# Shaping a helical minibinder against RegX3

The target was RegX3, an OmpR-family two-component response regulator from Flavobacterium, possibly represented here by a single domain. Its binding site combined a largely nonpolar helical surface with neighbouring loops and several charged side chains.

Target sequence: MNTIPNLLIIENDTMTSDILSIILEREKFNLTIAKDGNEAISLVQKKPFDLILIAILIPPRSGLEVINYLSKNYPNIPIVALSNLADEEKTVEEAFQLGVSDFIAKPFNPNELLLRIKRLLKK

Starting binder, 69 residues: QDFFSESDVELIIEKAREIGSPEAREALEEARFFFEEFEEEEDEDEKELLEELMFLVVRRLFELVRENQ

Folding the sequences together gives this model.
Amino acid sequence: MNTIPNLLIIENDTMTSDILSIILEREKFNLTIAKDGNEAISLVQKKPFDLILIAILIPPRSGLEVINYLSKNYPNIPIVALSNLADEEKTVEEAFQLGVSDFIAKPFNPNELLLRIKRLLKK
Amino acid sequence: QDFFSESDVELIIEKAREIGSPEAREALEEARFFFEEFEEEEDEDEKELLEELMFLVVRRLFELVRENQ
Repeated sequence: MNTIPNLLIIENDTMTSDILSIILEREKFNLTIAKDGNEAISLVQKKPFDLILIAILIPPRSGLEVINYLSKNYPNIPIVALSNLADEEKTVEEAFQLGVSDFIAKPFNPNELLLRIKRLLKK
Repeated sequence: QDFFSESDVELIIEKAREIGSPEAREALEEARFFFEEFEEEEDEDEKELLEELMFLVVRRLFELVRENQ
């Protein structure tokens, strides 16, 4: 019997988190949304997550700072960075060097998003 | 939130384009993307999902235009 994966979405923008929720709920994931890095850190300390989706730009902390914290303290949880097509290549490269498992650019193709997430959850 | 007619959507897109804010530009790009995906998709369940996403983004466009008034 498969357990229902728990996904944490770290995203300040409500339109983006709503889009993600609509796409991801098709697969019976349990979704938790954090609107900033401090909320996200509190949540990962409270309960286990199987995968984290995180926007690179989230106030008040940079998403890169949160990625660094998560990759160091929770190295077994895959992290998917969410980027805008206008995001600087340098920032995307820094997220990769901090240990993100994948990068997904907005606008989200639903089938591509689901395929990438499911691949990471198989581990 | 309100149900949208085709003429209402066309008007809101025009008004959102005039705002020019980063938020409006992103919502317009998302709407175009999901509409193009909807036009190309043949699977009815996938078309339904894309239509739902289009609705969400159009609703966001209405909110942005209203806030700008």

All structures were predicted, and every effect on binding was judged from those computed complexes, not measured.

The binder presented its second and third helices to the site. Target Met15, Ile19, Ile22, Ile23 and Pro110 offered nonpolar surface, extended by the loop residues Pro107 and Phe108, while Asp13, Asp18, Arg26 and Lys106 supplied charges. Each mutant carried changes in the binder alone and was compared with the parent sequence, meaning the best design up to that point.

## The two contact helices

With lysine in place of Glu26, serine in place of Phe33 and valine in place of Leu50, the binder's predicted hold on the target was far weaker. In the parent sequence, Glu26 formed a salt bridge with target Lys106, Phe33 lay against target Pro107, Phe108 and Asn109, and Leu50 met target Pro110. The mutant could not be placed reliably. Charge reversal and lost nonpolar bulk were both plausible causes.

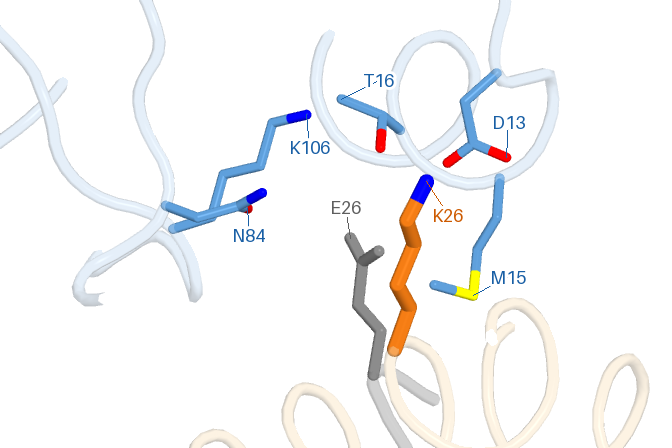
Lysine in place of binder Glu26 near target Asp13, Met15 and Lys106, with the old side chain gray, the new one orange and target residues blue. Here and below, any dashes link polar atoms that lie close in one sampled model; the text follows the consensus of the predictions, so the two can differ.

The mutant with tyrosine in place of Leu49 was predicted to perform far worse than the parent sequence. Leucine had rested against target Arg26 and Pro110. The larger ring may have been hard to accommodate in this setting, but no dependable arrangement emerged to show why.

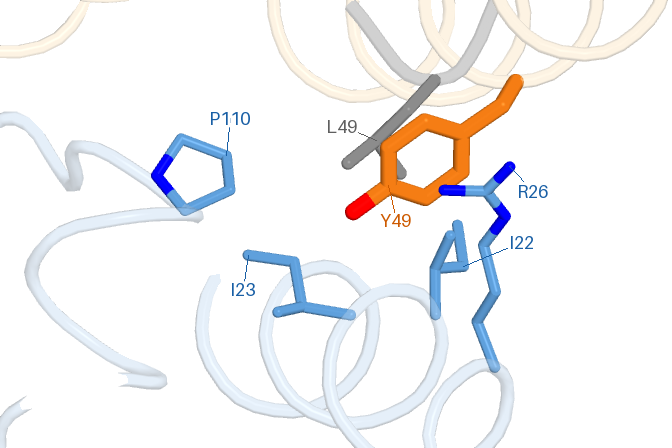
Tyrosine in place of binder Leu49, with target Ile22, Ile23, Arg26 and Pro110.

The predicted consequence of glycine in place of Glu46, phenylalanine in place of Leu53 and histidine in place of Leu56 was greatly weakened binding. Glu46 had paired with target Arg26, Leu53 had nestled among target Ile19, Ile22 and Ile23, and Leu56 had met target Asp18 and Ile19. The mutant's position was uncertain. Rigid rings may have fitted the isoleucine patch poorly, although glycine also removed a charge and tends to destabilize helices.

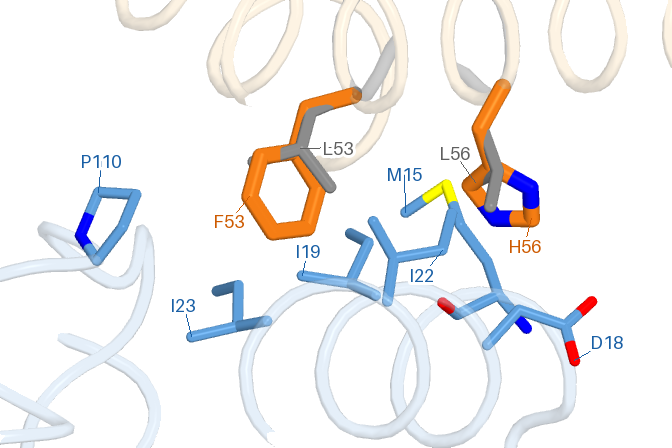
Phenylalanine and histidine in place of binder Leu53 and Leu56, laid onto the parent's pose beside target Asp18, Ile19, Ile22 and Ile23.

## Around target Lys106

Introducing glutamine in place of Glu26, tyrosine in place of Phe33 and leucine in place of Val57 gave looser predicted binding. Gln26 exchanged the salt bridge for contact with target Asn84 and a hydrogen bond to the backbone of target Leu85. Tyr33 hydrogen-bonded to target Asn109 but left Phe108. Leu57 only grazed target Met15, which valine had packed against, and binder Phe34 lost target Ile19. The new polar contacts apparently did not repay these losses.

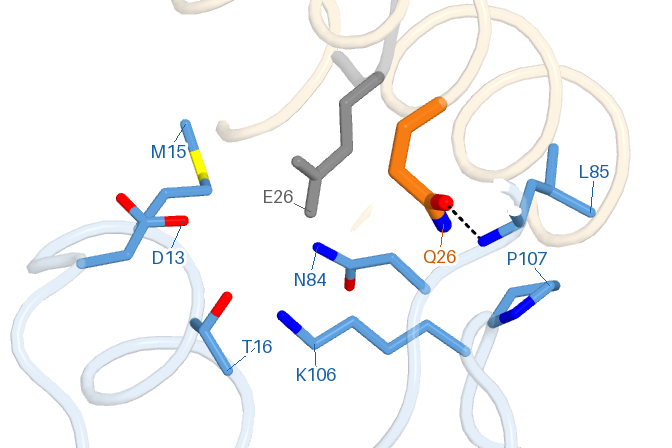
Glutamine in place of binder Glu26, with target Asn84, Leu85 and Lys106.

For serine in place of Glu26, aspartate in place of Leu49 and valine in place of Leu50, the computed effect was a large decrease in binding. No trustworthy complex resulted. The changes removed the partner of target Lys106 and shrank both side chains that had covered target Pro110, one of them becoming charged. Any of these could have contributed.

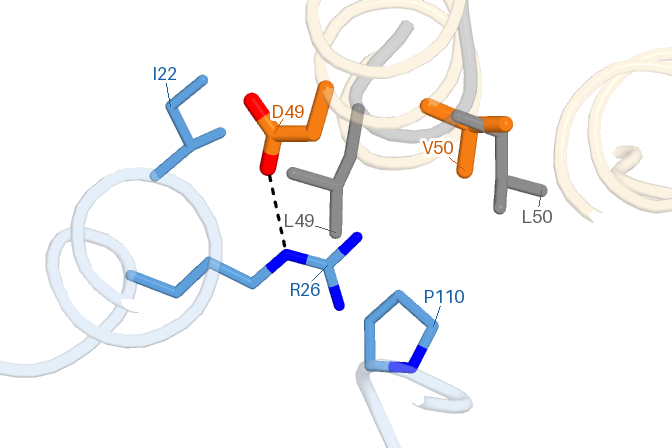
Aspartate and valine in place of binder Leu49 and Leu50, with target Ile22, Arg26 and Pro110.

Carrying methionine in place of Asp2, alanine in place of Glu26 and aspartate in place of Glu52, the binder formed a far weaker predicted interaction than the parent sequence. Position 2, in a loop, had no lasting target contact either way. Ala26 lost the glutamate's contacts, and Asp52 no longer reached target Ile22, probably because it was a carbon shorter.

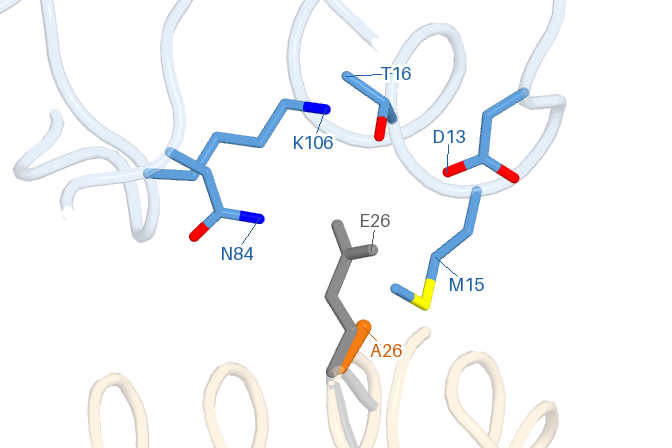
Alanine in place of binder Glu26, with target Asp13, Met15 and Lys106.

With alanine in place of Glu26 as the only change, the modelled hold was weaker. Contact with target Met15 and Lys106 disappeared. Farther away, binder Glu46 lost its salt bridge to target Arg26, and binder Leu56 left target Ile19. The glutamate thus seemed to help seat the whole binder, despite lying near the like charge of target Asp13. The steeper fall in the previous mutant suggested a further cost from its other changes.

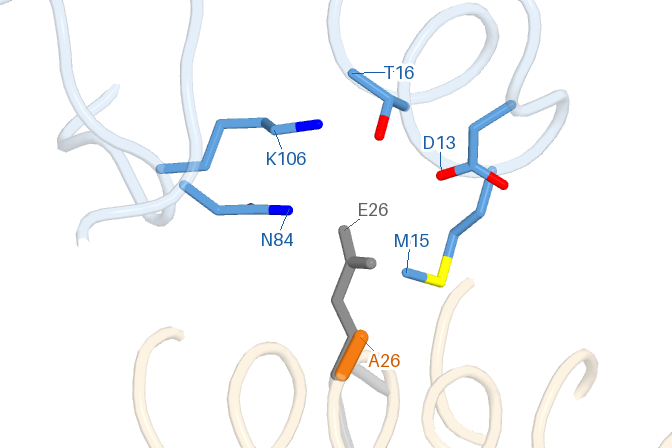
Alanine alone in place of binder Glu26, with target Asp13, Met15, Thr16 and Lys106.

## Target Met15, Arg26 and their surroundings

The form with leucine in place of Arg60 performed worse than the parent sequence in the prediction. Both side chains lay against target Met15, so the contacts did not explain the difference. A long side chain with a polar tip may have suited this position better.

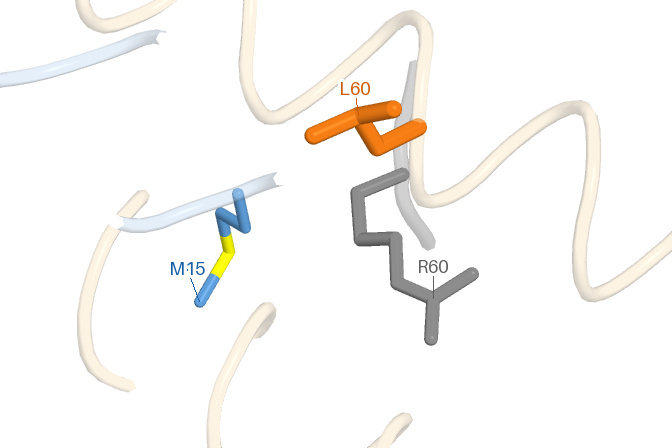
Leucine in place of binder Arg60, beside target Met15.

Phenylalanine in place of Leu49 weakened predicted binding. The ring kept target Arg26 and Pro110 and added Ile22 and Ile23. Binder Glu30 gained target Ile19 and a hydrogen bond to the Phe108 backbone, while binder Phe34 replaced Leu50 against target Pro110. These gains left the decline unexplained: a broader footprint did not guarantee a better design.

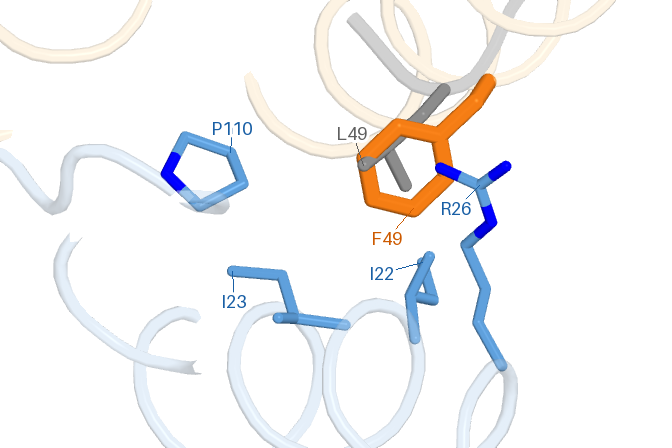
Phenylalanine in place of binder Leu49, with target Ile22, Ile23, Arg26 and Pro110.

When proline was put in place of Glu26, glycine in place of Ala27 and alanine in place of Glu37, modelled binding loosened. None of the new residues kept a steady target contact, although Glu37 had only brushed target Asn109. Target Met15 lost binder positions 26 and 27, and also Val57. Adjacent proline and glycine may additionally have unsettled the second helix.

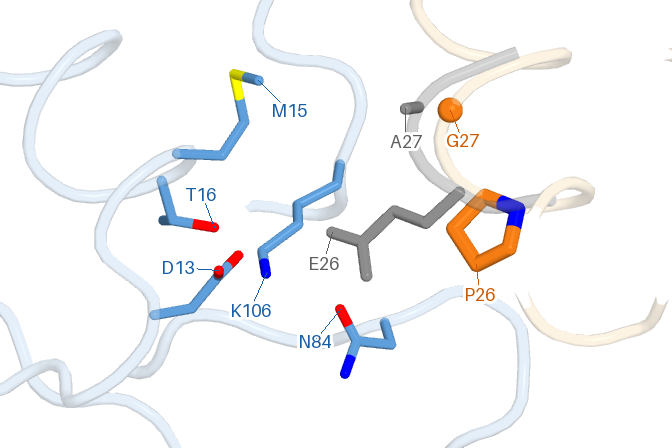
Proline and glycine in place of binder Glu26 and Ala27, with target Asp13, Met15 and Lys106.

With tyrosine in place of Glu26, phenylalanine in place of Glu37 and arginine in place of Leu56, the computed change in binding was a decrease. Tyr26 lay against target Met15 and Lys106 and hydrogen-bonded to Thr16. Phe37 reached target Asn109 and Pro110, and Arg56 formed a salt bridge with target Asp18. However, the Lys106 salt bridge was gone, position 56 left target Ile19, and binder Phe33 lost target Phe108 and Asn109. Those losses may have outweighed the gains.

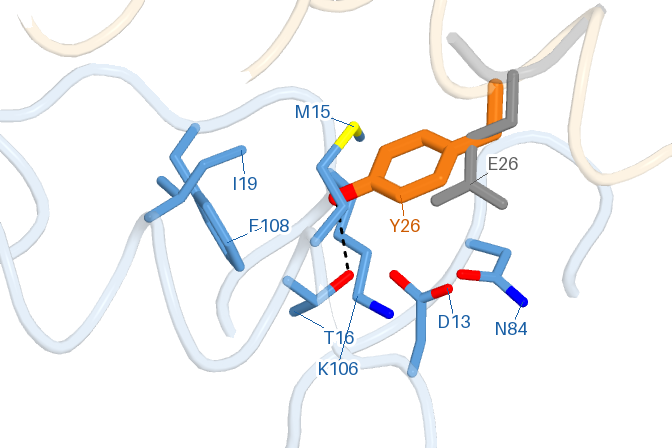
Tyrosine in place of binder Glu26, with target Met15, Thr16 and Lys106.

Bearing serine in place of Glu26, arginine in place of Glu30 and tyrosine in place of Asp45, the binder made a weaker predicted interaction than the parent sequence. Ser26 had no stable partner. Arg30 left target Pro107 for Met15, a salt bridge with Asp13 and a hydrogen bond to Thr16. Tyr45 packed and hydrogen-bonded with target Arg26, which aspartate had scarcely reached. Target Lys106 now faced a positive neighbour instead of a negative partner, a possible reason for the decline.

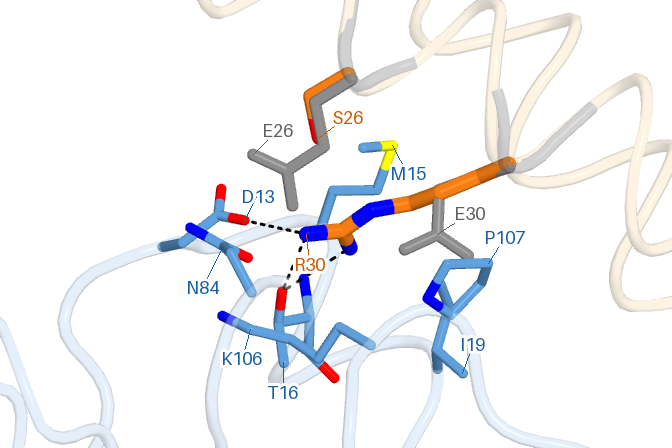
Arginine and serine in place of binder Glu30 and Glu26, with target Asp13, Thr16, Lys106 and Pro107.

With leucine alone in place of Val57, the predicted hold was far weaker. Both residues touched target Met15, leaving no clear explanation. Leucine's extra length may have fitted poorly, although the earlier triple mutant containing it had fallen less, so its cost seemed to depend on context.

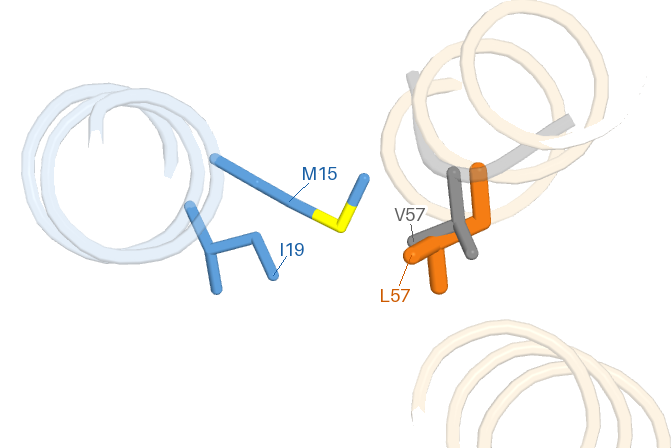
Leucine in place of binder Val57, with target Met15 and Ile19.

## The loop at target Pro107 and Phe108

The mutant with glutamine in place of Glu30 was predicted to perform better and became the parent sequence. Glutamate had packed only against target Pro107. Glutamine also reached target Ile19 and Phe108 and hydrogen-bonded to the Phe108 backbone. Binder Phe34 gained target Pro110 as Leu49 lost it. A neutral amide probably cost less to bury among nonpolar groups than a carboxylate, while still offering hydrogen bonds.

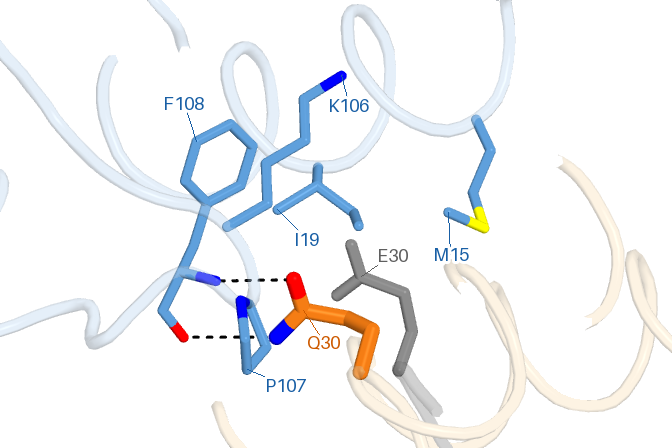
Glutamine in place of binder Glu30, with target Ile19, Pro107 and Phe108.

Aspartate in place of Glu26, arginine in place of Val57 and tryptophan in place of Arg60 sharply weakened computed binding. No reliable placement was found. Aspartate kept the charge but might not have reached target Lys106, while the other changes put bulkier side chains where the binder had met target Met15. Their separate effects remained unknown.

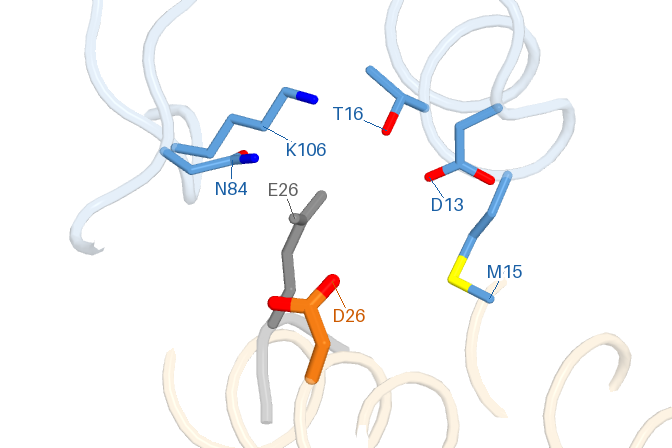
Aspartate in place of binder Glu26, with target Asp13, Met15 and Lys106.

## The third helix, from target Arg26 to Asp13

Introducing aspartate in place of Glu46 left predicted binding about steady, and the change was not kept. Either acid formed the salt bridge with target Arg26, whose long, flexible side chain could presumably accommodate the shorter partner.

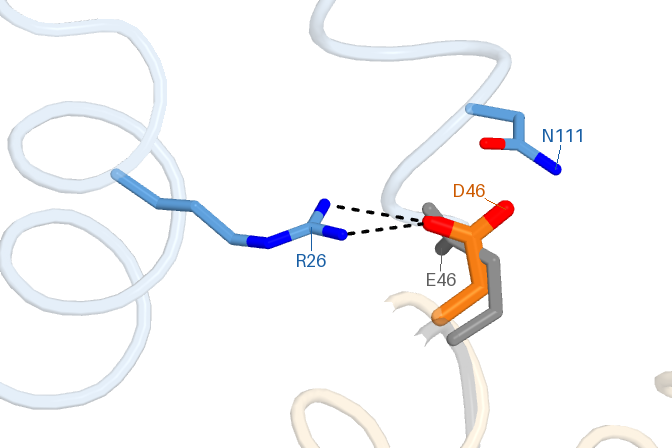
Aspartate in place of binder Glu46, with target Arg26 and Asn111.

For arginine in place of Leu49, the modelled effect was reduced binding. Like leucine, it packed against target Arg26, but it brought two positive charges together. Repulsion was a likely cause.

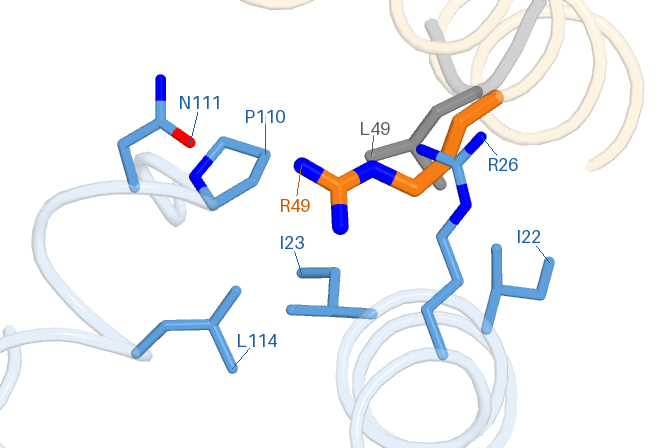
Arginine in place of binder Leu49, with target Ile22, Arg26 and Pro110.

Carrying leucine in place of Glu37, tyrosine in place of Leu49 and tyrosine in place of Arg60, the binder formed a stronger predicted interaction, and all three changes were kept. Leu37 skimmed target Pro110, where glutamate had made no steady contact. Tyr49 retained target Arg26 and added Ile22. Tyr60 kept target Met15 and hydrogen-bonded to Asp13, pairing a nonpolar ring with a polar tip. Binder Leu53 lost target Ile19. No single change could be credited. Tyr49 alone had fared very poorly in the starting design, so its acceptance here probably depended on Gln30 or the accompanying changes.

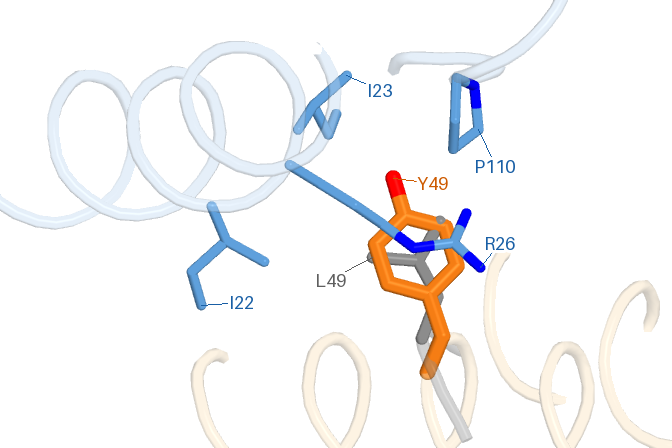
Tyrosine in place of binder Leu49, with target Ile22, Ile23, Arg26 and Pro110.

## What the target asked of a binder

The best design carried Gln30, Leu37, Tyr49 and Tyr60. Its interface was modelled with confidence, and its predicted binding was far better than at the start.

Final sequence: QDFFSESDVELIIEKAREIGSPEAREALEQARFFFELFEEEEDEDEKEYLEELMFLVVRYLFELVRENQ

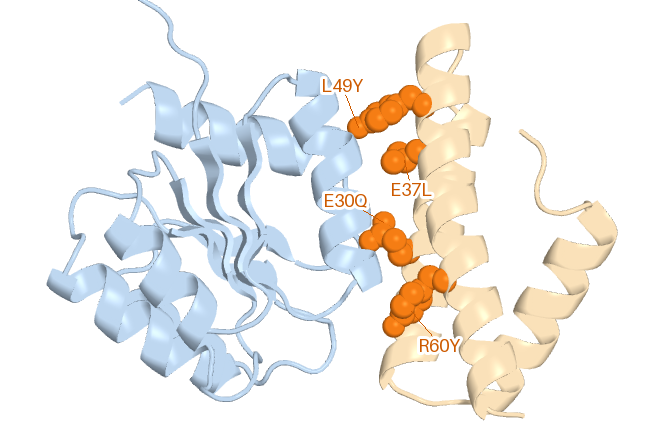
The final complex, with the target pale blue, the binder pale orange and side chains differing from the start as orange spheres.

The predictions favored a nonpolar centre flanked by acidic residues. Binder Ala27 and Val57 met target Met15, Leu53 and Leu56 covered the target's isoleucines alongside Glu52, and Phe33 and Phe34 spanned target Ile19 and Pro107 to Pro110. Glutamate at binder position 26 paired with target Lys106, and either acid at 46 served target Arg26. Neutral glutamine was preferred at binder position 30, against the target's Phe108 backbone. Tyrosines at 49 and 60 were supported only as a set with Leu37, in the presence of Gln30.

The predictions argued against giving up binder Glu26, putting leucine at 57 or 60, placing a positive charge at 49, or adding an aromatic ring there as the sole change to the starting design. Shrinking binder Phe33, Leu50 or Glu52, putting rings at 53 and 56, and inserting proline or glycine into the contact helices were also disfavored, though only in combination with other changes.